A tyrosine on a loop sits among the helices that form the binding site on this target, a bacterial ArsR family transcriptional regulator. Nearby, leucines and isoleucines make a hydrophobic patch bordered by charged side chains.

Target sequence: MLEGVLGNINKERVLVYLIARGDGYPREIAAFFNAPLTPIQKQAENLESAGVLYSRFVGRSRVYALNPRCVYINELTALINRILEFYPEDIYDALMNNRRRPRKPEKPLKLTRANG

The starting design, a 73-residue minibinder: QSKKEKVLELARRLAKDPGNTEAIKEFFRFIADNEGDPEIVRIASELLAELTEKMSPEEARALLDAIIFLFTD

Structure prediction before any mutation:
């Protein structure tokens, strides 16, 4: 089934994005891959139900991240990194060198949006 | 036979035949059953990292799907 294959790619897209960026919300992930929002959101929800991801609210948005309590999270990360080695170079570079990384949780970027 | 020796045995089976779905399932079931033992989790992580260096992307995707399927309903 073609949709089954496309569903698998969206699951991979969520995982790849979150491993590379640390966290993200579905709209952000969908925009990066130029993918429809609804399938991306569905895969993030499924992965949270499976214990692979967890979510939290940042303002009004639900943000997903890898669940550190997932017993196989390190193994899953290794597999995703292997898959990433075969991504087109431009996509790989975009994932790893994102200009939006200043949003890291360790930096208290409260409500000031000086450099976004 | 200790849990450490058991995980090494399961790891050797997986290393010998990384495409063996039965070996994959036994390995990850054992990790899940022993999630409170950080040495077991560390050994599994190190082994899988070594195995993934040799995997094709198709093999890695298949293994990824199998792992998630075990924990996704």
């Amino acid at each position: 089934m073609l949709e089954g294959v496309l569903g698998n790619i969206n699951k991979e897209r969520v995982l790849v994005y979150l491993i590379a960026r640390g966290d993200g919300y579905p709209r952000e992930i969908a925009a990066f891959f130029n993918a429809p929002l609804t399938p991306i959101q569905k895969q993030a929800e499924n992965l949270e139900s499976a214990g692979v991801l967890y979510s939290r609210f940042v303002g009004r948005s639900r943000v997903y991240a890898l669940n550190p309590r997932c017993v196989y999270i390190n193994e899953l990360t290794a597999l995703i990194n292997r898959i990433l080695e075969f991504y087109p170079e431009d996509i790989y570079d975009a994932l790893m060198n994102n200009r939006r990384r200043p949003r890291k949780p360790e930096k208290p970027l409260k409500l000031t949006r000086a450099n976004g | 036979q200790s849990k450490k020796e058991k995980v090494l045995e399961l790891a050797r089976r997986l290393a010998k035949d990384p495409g063996n779905t039965e070996a994959i399932k036994e390995f990850f079931r054992f990790i899940a059953d022993n999630e409170g033992d950080p040495e077991i989790v560390r050994i599994a992580s190190e082994l899988l990292a070594e195995l993934t260096e040799k995997m094709s992307p198709e093999e890695a995707r298949a293994l990824l799907d199998a792992i998630i399927f075990l924990f996704t309903d």

All structures and outcomes here come from computer models, and none has been checked in the laboratory. Mutations are always in the binder, and each trial is compared with the current lead, initially the starting design.

## Position 32

The binder's Ala32, in helix 2, has no steady contact with the target. What does the longer side chain of A32M do?

The prediction is essentially unchanged, and the current lead stays. Methionine finds no steady partner either, so its extra length probably goes unused.

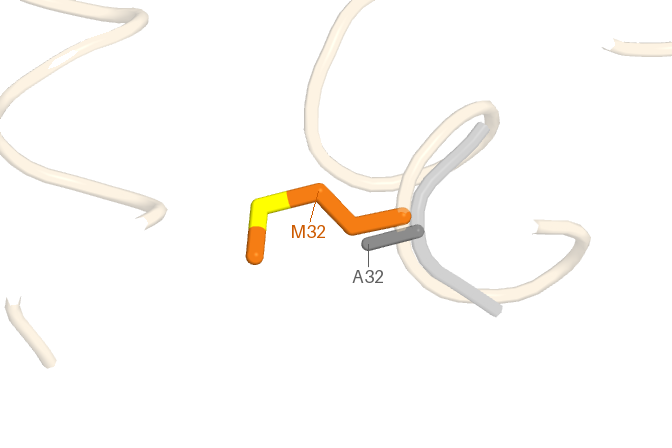
A32M, with the old side chain gray and the new one orange; target residues, blue in these close-ups, are too distant to appear. Here and below, any dashes link polar atoms that lie close in one sampled model; the description keeps to bonds found in a majority of the models.

## Position 55

The binder's Met55, in the loop between helices 3 and 4, makes a backbone hydrogen bond to the target's Arg82. How does M55W fare?

It comes out far behind in the prediction, with no reliable placement on the target. The rigid indole may not fit where flexible methionine does.

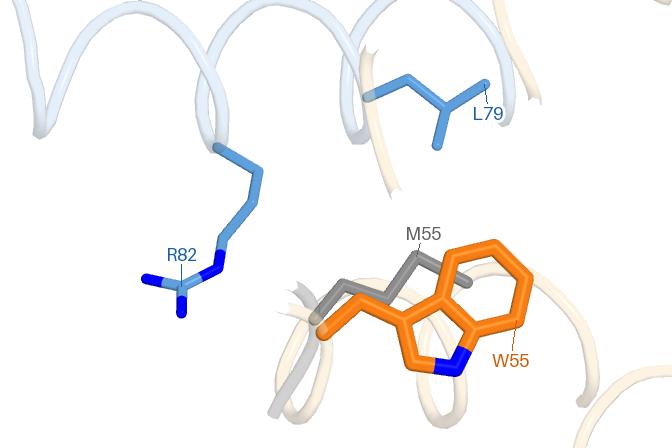
M55W beside the target's Leu79 and Arg82.

## Position 61

In helix 4, the binder's Arg61 forms a salt bridge with the target's Glu12 and lies against Ile83. What follows from R61I?

The variant falls far behind, and its binding pose is uncertain. Isoleucine is hydrophobic enough for Ile83 but cannot pair with a carboxylate, a likely cause.

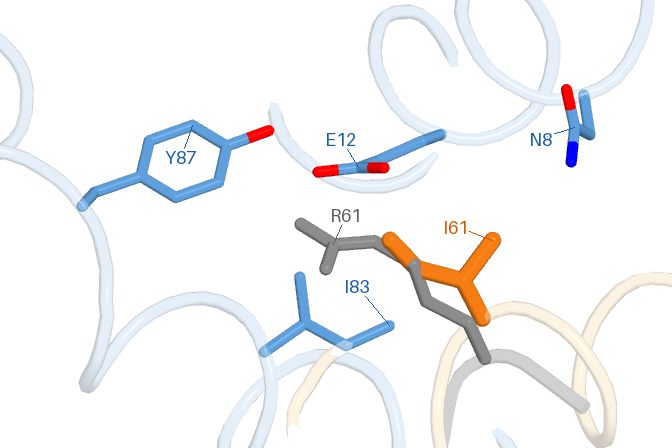
R61I with the target's Asn8, Glu12, Ile83 and Tyr87.

## Positions 54 and 71

The binder's Lys54 grazes the target's Arg82, while its Phe71 rests on Tyr72. What happens with K54P and F71L together?

The prediction puts the pair far behind and settles on no convincing complex. Proline could distort the end of helix 3, though neither mutation is tested alone.

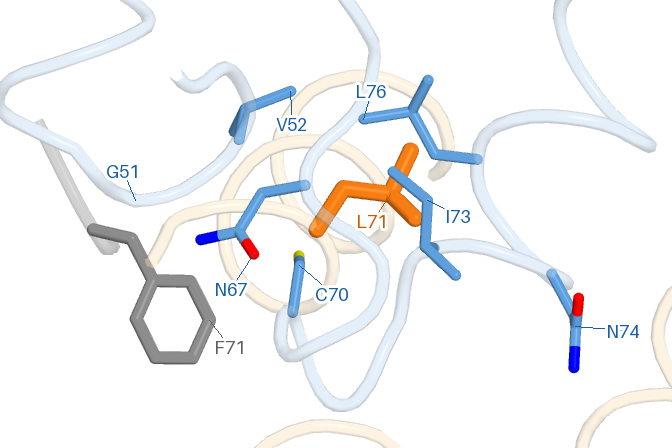
F71L overlaid on the earlier pose, near target residues including Val52, Asn74 and Leu76.

## Positions 60 and 67

On helix 4, the binder's Ala60 touches the target's Ile83, and its Ile67 touches Tyr72. Where do A60L and I67S leave the design?

They leave it about level, and neither is kept. Leu60 reaches the target's Leu79, Arg82, Ile83 and Phe86, and Ser67 makes a backbone hydrogen bond with Tyr72. However, the binder's Thr52 and Met55 lose contacts at Arg82, so gains and losses may cancel.

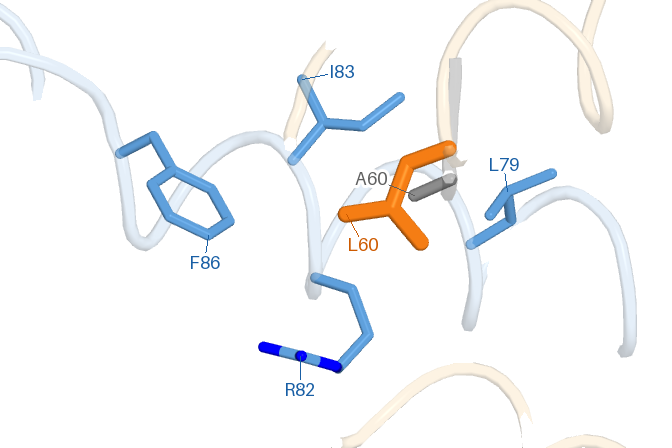
A60L among the target's Leu79, Arg82, Ile83 and Phe86.

## Position 53

The binder's Glu53, in helix 3, only brushes the target's Arg82. Does reversing its charge with E53K matter?

The variant comes out ahead in the prediction and becomes the current lead. Lysine also only brushes Arg82, while the binder's Met55 now meets Leu79. The contacts at position 53 do not explain the gain.

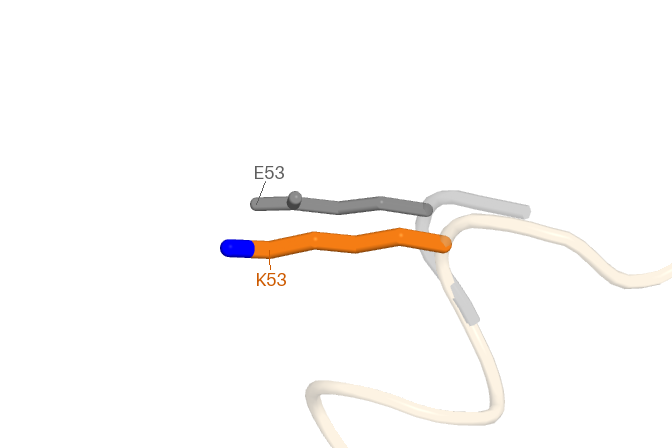
E53K, with no target residue near enough to draw.

## Position 44

Ala44, in the binder's helix 3, makes glancing contact with the target's Glu75. What is the effect of A44L?

This mutation comes out behind. Leucine makes no lasting target contact, so it seems to add bulk without filling anything at the interface.

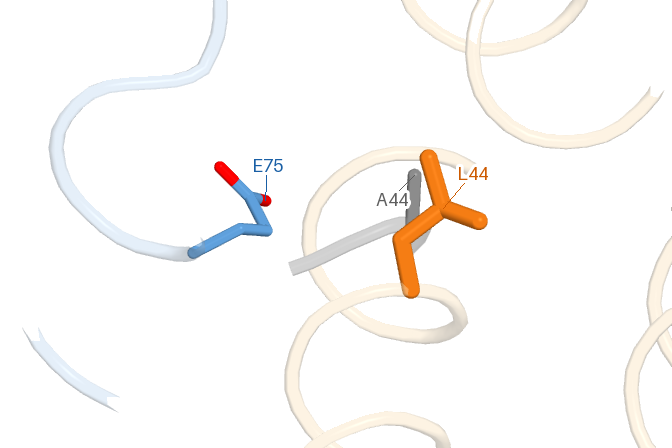
A44L near the target's Glu75.

## Positions 48 and 61

The binder's Leu48 lies against the target's Glu75, and its Arg61 pairs with Glu12. How do L48I and R61H compare?

Together they trail the current lead. Ile48 still touches Glu75, but His61 offers Glu12 only a hydrogen bond, and the binder's Asp65 loses its salt bridge to the target's Lys11. Losing both ion pairs plausibly hurts, although L48I may contribute.

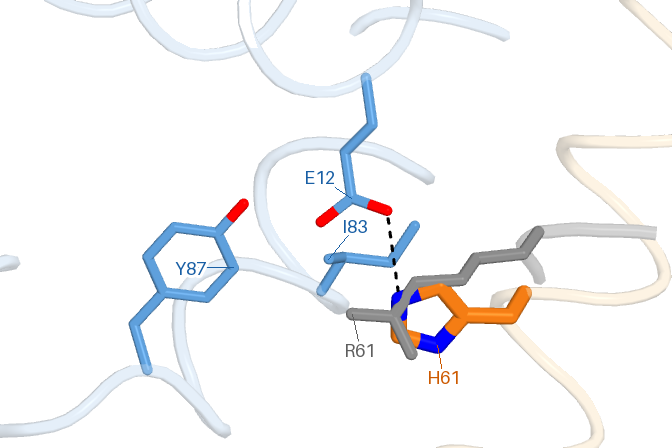
R61H with the target's Glu12, Ile83 and Tyr87.

## Position 65

From helix 4, the binder's Asp65 hydrogen-bonds to the target's Asn8 and forms a salt bridge with Lys11. What does D65H bring?

The prediction places it behind. Histidine bonds to the target's Glu12 instead, and the binder's Leu64 shifts from Leu15 toward Glu12 and Ile83. The new bond apparently fails to offset the lost pairing and altered packing.

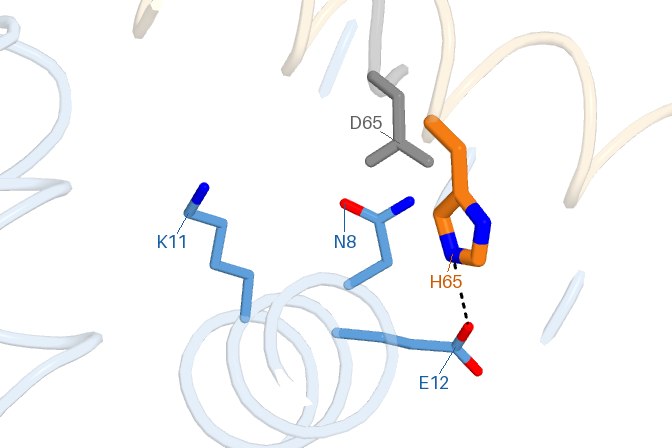
D65H facing the target's Asn8, Lys11 and Glu12.

## Positions 35, 48 and 55

The binder's loop residue Glu35 touches the target's Val71, its Leu48 touches Glu75, and its Met55 meets Leu79 and Arg82. What comes of E35L, L48R and M55R?

The trio lands far behind, without a dependable pose. Arg55 would put positive charge beside the target's Arg82 and hydrophobic Leu79, but any of the three could be responsible.

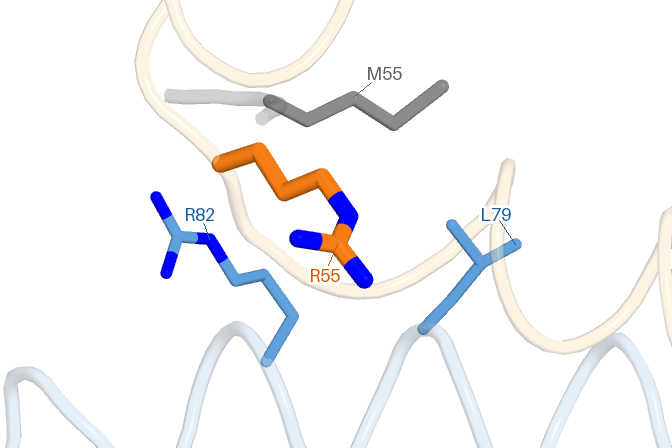
M55R overlaid on the earlier pose, beside the target's Leu79 and Arg82.

## Position 55 again

The binder's Met55 sits against the target's Leu79 and bonds to Arg82 through the backbone. How does the acidic replacement M55D do?

It comes out far behind, and the model cannot dock it with confidence. Aspartate might pair with arginine, but it is a poor partner for leucine. Taken with M55W, this suggests the position needs a hydrophobic side chain that is also slender.

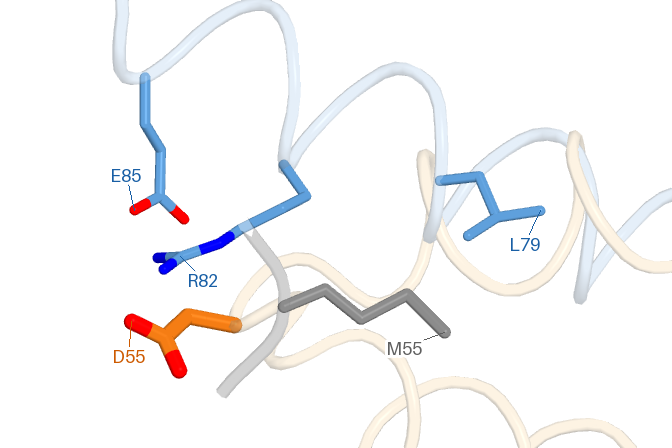
M55D overlaid on the earlier pose, with the target's Leu79, Arg82 and Glu85.

## Positions 44, 67 and 71

The binder's Ala44 skims the target's Glu75, while its Ile67 and Phe71 both contact Tyr72. What is the result of A44V, I67V and F71Y?

Modest as the changes look, the variant drops far behind and has no trustworthy pose. Two valines may weaken the helices, or the added hydroxyl may fit badly, but the effects cannot be separated.

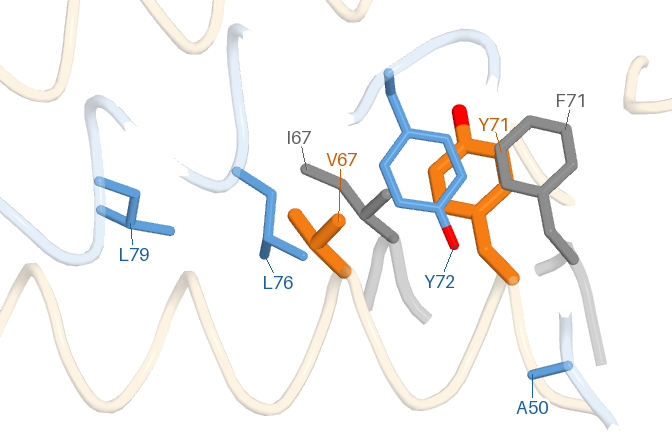
F71Y and I67V around the target's Ala50, Tyr72, Leu76 and Leu79.

## Positions 55, 64 and 67

The binder's Met55 touches the target's Leu79 and Arg82, its Leu64 touches Leu15 and Leu76, and its Ile67 touches Tyr72. How do M55Y, L64E and I67Y perform?

They finish far behind in the prediction, with the placement unresolved. Two bulky rings and a charge arrive at the hydrophobic patch at once, and any of them might disrupt it.

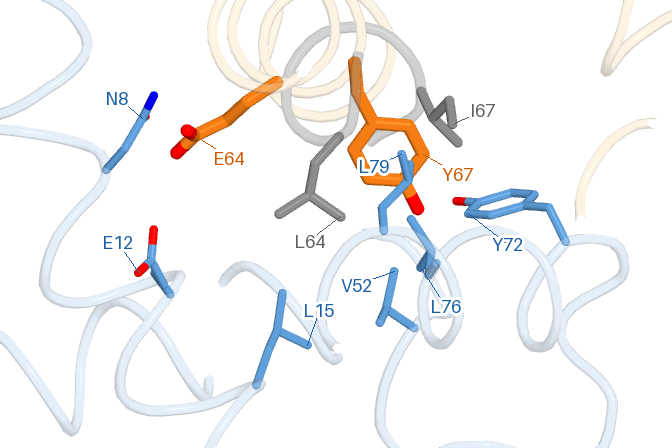
L64E and I67Y overlaid on the earlier pose, near target residues including Glu12, Leu15, Tyr72 and Leu76.

## Position 60

The binder's Ala60 rests on the target's Ile83. What does A60V change?

The design slips behind. Valine touches Leu79 and Arg82 as well as Ile83, but the binder's Met55 loses Leu79 and its Glu35 loses Val71. As with leucine here, a larger side chain seems to gain contacts at the expense of other residues.

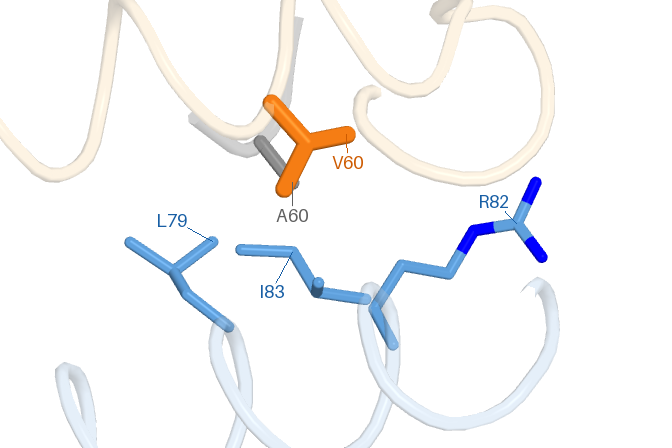
A60V against the target's Leu79, Arg82 and Ile83.

## Positions 65, 67 and 68

The binder's Asp65 bonds to the target's Asn8 and Lys11, its Ile67 meets Tyr72, and its Ile68 meets Lys11 and Leu76. Where do D65S, I67L and I68L come out?

The prediction is roughly a tie, so the current lead stands. Ser65 gives up the salt bridge, Leu67 spans the target's Tyr72 and Leu76, and Leu68 touches Lys11 and Leu15. The new packing may compensate for the lost polar bonds.

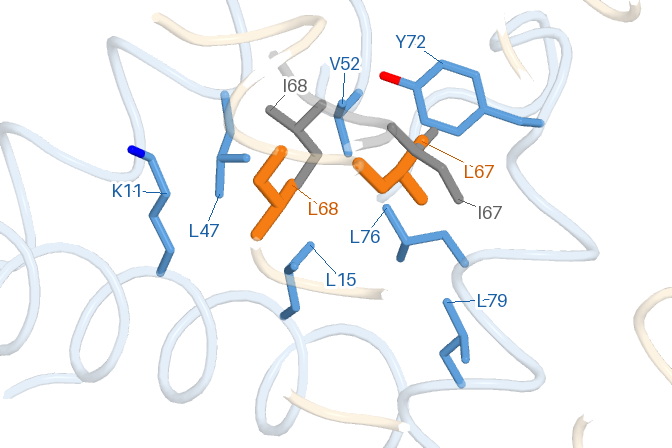
I68L and I67L with target residues including Lys11, Leu15, Tyr72 and Leu76.

## Positions 52, 57 and 67

The binder's Thr52 contacts the target's Ala78, Leu79 and Arg82, its Pro57 contacts Phe86, and its Ile67 contacts Tyr72. What do T52V, P57L and I67L do together?

They come out ahead, and all three join the current lead. Val52 lies against the target's Leu79 and makes a backbone hydrogen bond to Arg82, Leu57 covers Ile83 and Phe86, and Leu67 adds Leu76. Broader hydrophobic coverage probably helps, though no single mutation can take the credit.

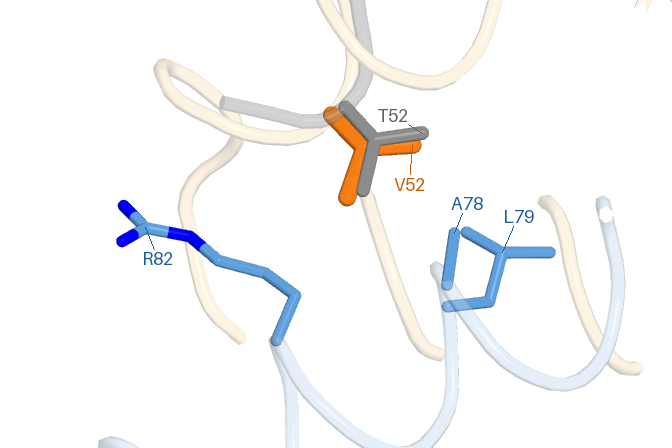
T52V beside the target's Ala78, Leu79 and Arg82.

## Positions 48 and 71

The binder's Leu48 touches the target's Glu75, and its Phe71 touches Tyr72. What happens when L48F adds one ring and F71A removes another?

The pair comes out far ahead in the prediction and is carried forward. Phe48 spreads across the target's Glu75, Ala78 and Leu79, while little Ala71 still reaches Tyr72. The binder's Ser45 also gains Asn74, and its Met55 regains Leu79. Redistributing the bulk may seat the helices better, but the two effects are not isolated.

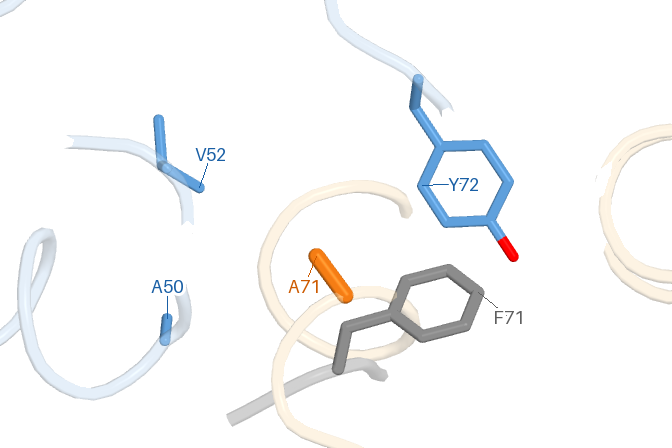
F71A near the target's Ala50, Val52 and Tyr72.

## Positions 45 and 53

In helix 3, the binder's Ser45 touches the target's Asn74, and its Lys53 grazes Arg82. How do S45R and K53E fare?

This variant falls behind and is set aside. Arg45 keeps the Asn74 contact and Glu53 makes a backbone hydrogen bond with Arg82, but the binder's Phe28 and Ile31 each lose an interaction with Tyr72. The result agrees with the earlier preference for lysine at 53, although S45R may share the blame.

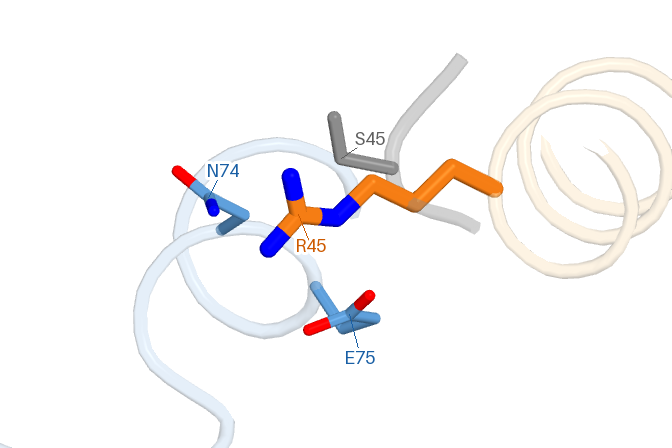
S45R next to the target's Asn74 and Glu75.

## Position 64

The binder's Leu64 now nestles against the target's Leu15 and Ile80. What does L64E do alone?

It comes out behind in the prediction. Glutamate keeps both contacts and adds Ile83, but it brings a carboxylate into hydrophobic surroundings and close to the target's Glu12. Burial of the charge and repulsion are the likely costs.

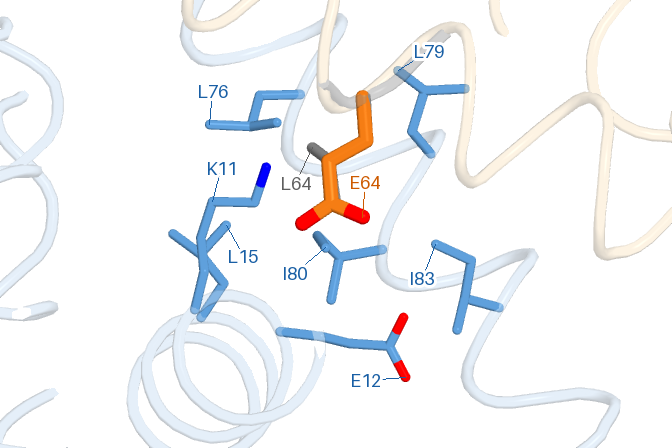
L64E among target residues including Glu12, Leu15, Ile80 and Ile83.

## The design and its target

The best design overall carries L48F, T52V, E53K, P57L, I67L and F71A. It comes out far ahead of the starting design, with a confidently predicted interface.

Its sequence: QSKKEKVLELARRLAKDPGNTEAIKEFFRFIADNEGDPEIVRIASELFAELVKKMSLEEARALLDALIFLATD

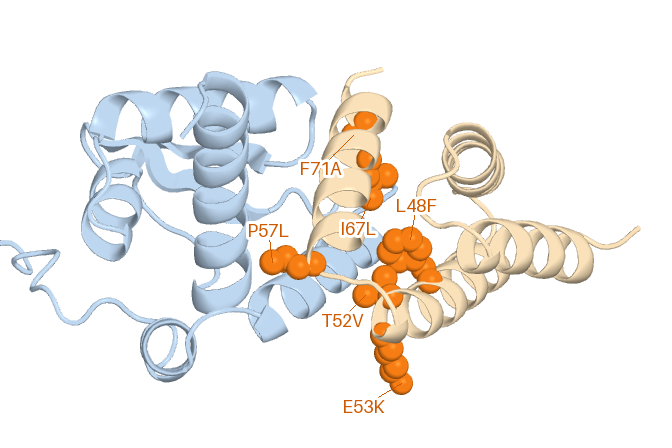
The final complex, with the target pale blue, the binder pale orange and the changed side chains as orange spheres.

The predictions favor hydrophobic side chains along the target's helix from Glu75 to Phe86, supplied by the binder's Phe48, Val52, Met55, Leu57, Leu63, Leu64 and Leu67, with a small Ala60 among them. The target's Tyr72 is enclosed by the binder's Phe28, Ile31, Ala32, Leu67 and Ala71. At the edge, the binder's Arg61 and Asp65 supply opposite charges for the target's Glu12 and Lys11, and lysine is preferred to glutamate at binder position 53 for unclear reasons.

In the binder, the predictions disfavor a bulky ring or a charge at 55, an acid at 64, loss of arginine at 61, histidine at 65, leucine at 44 and valine at 60.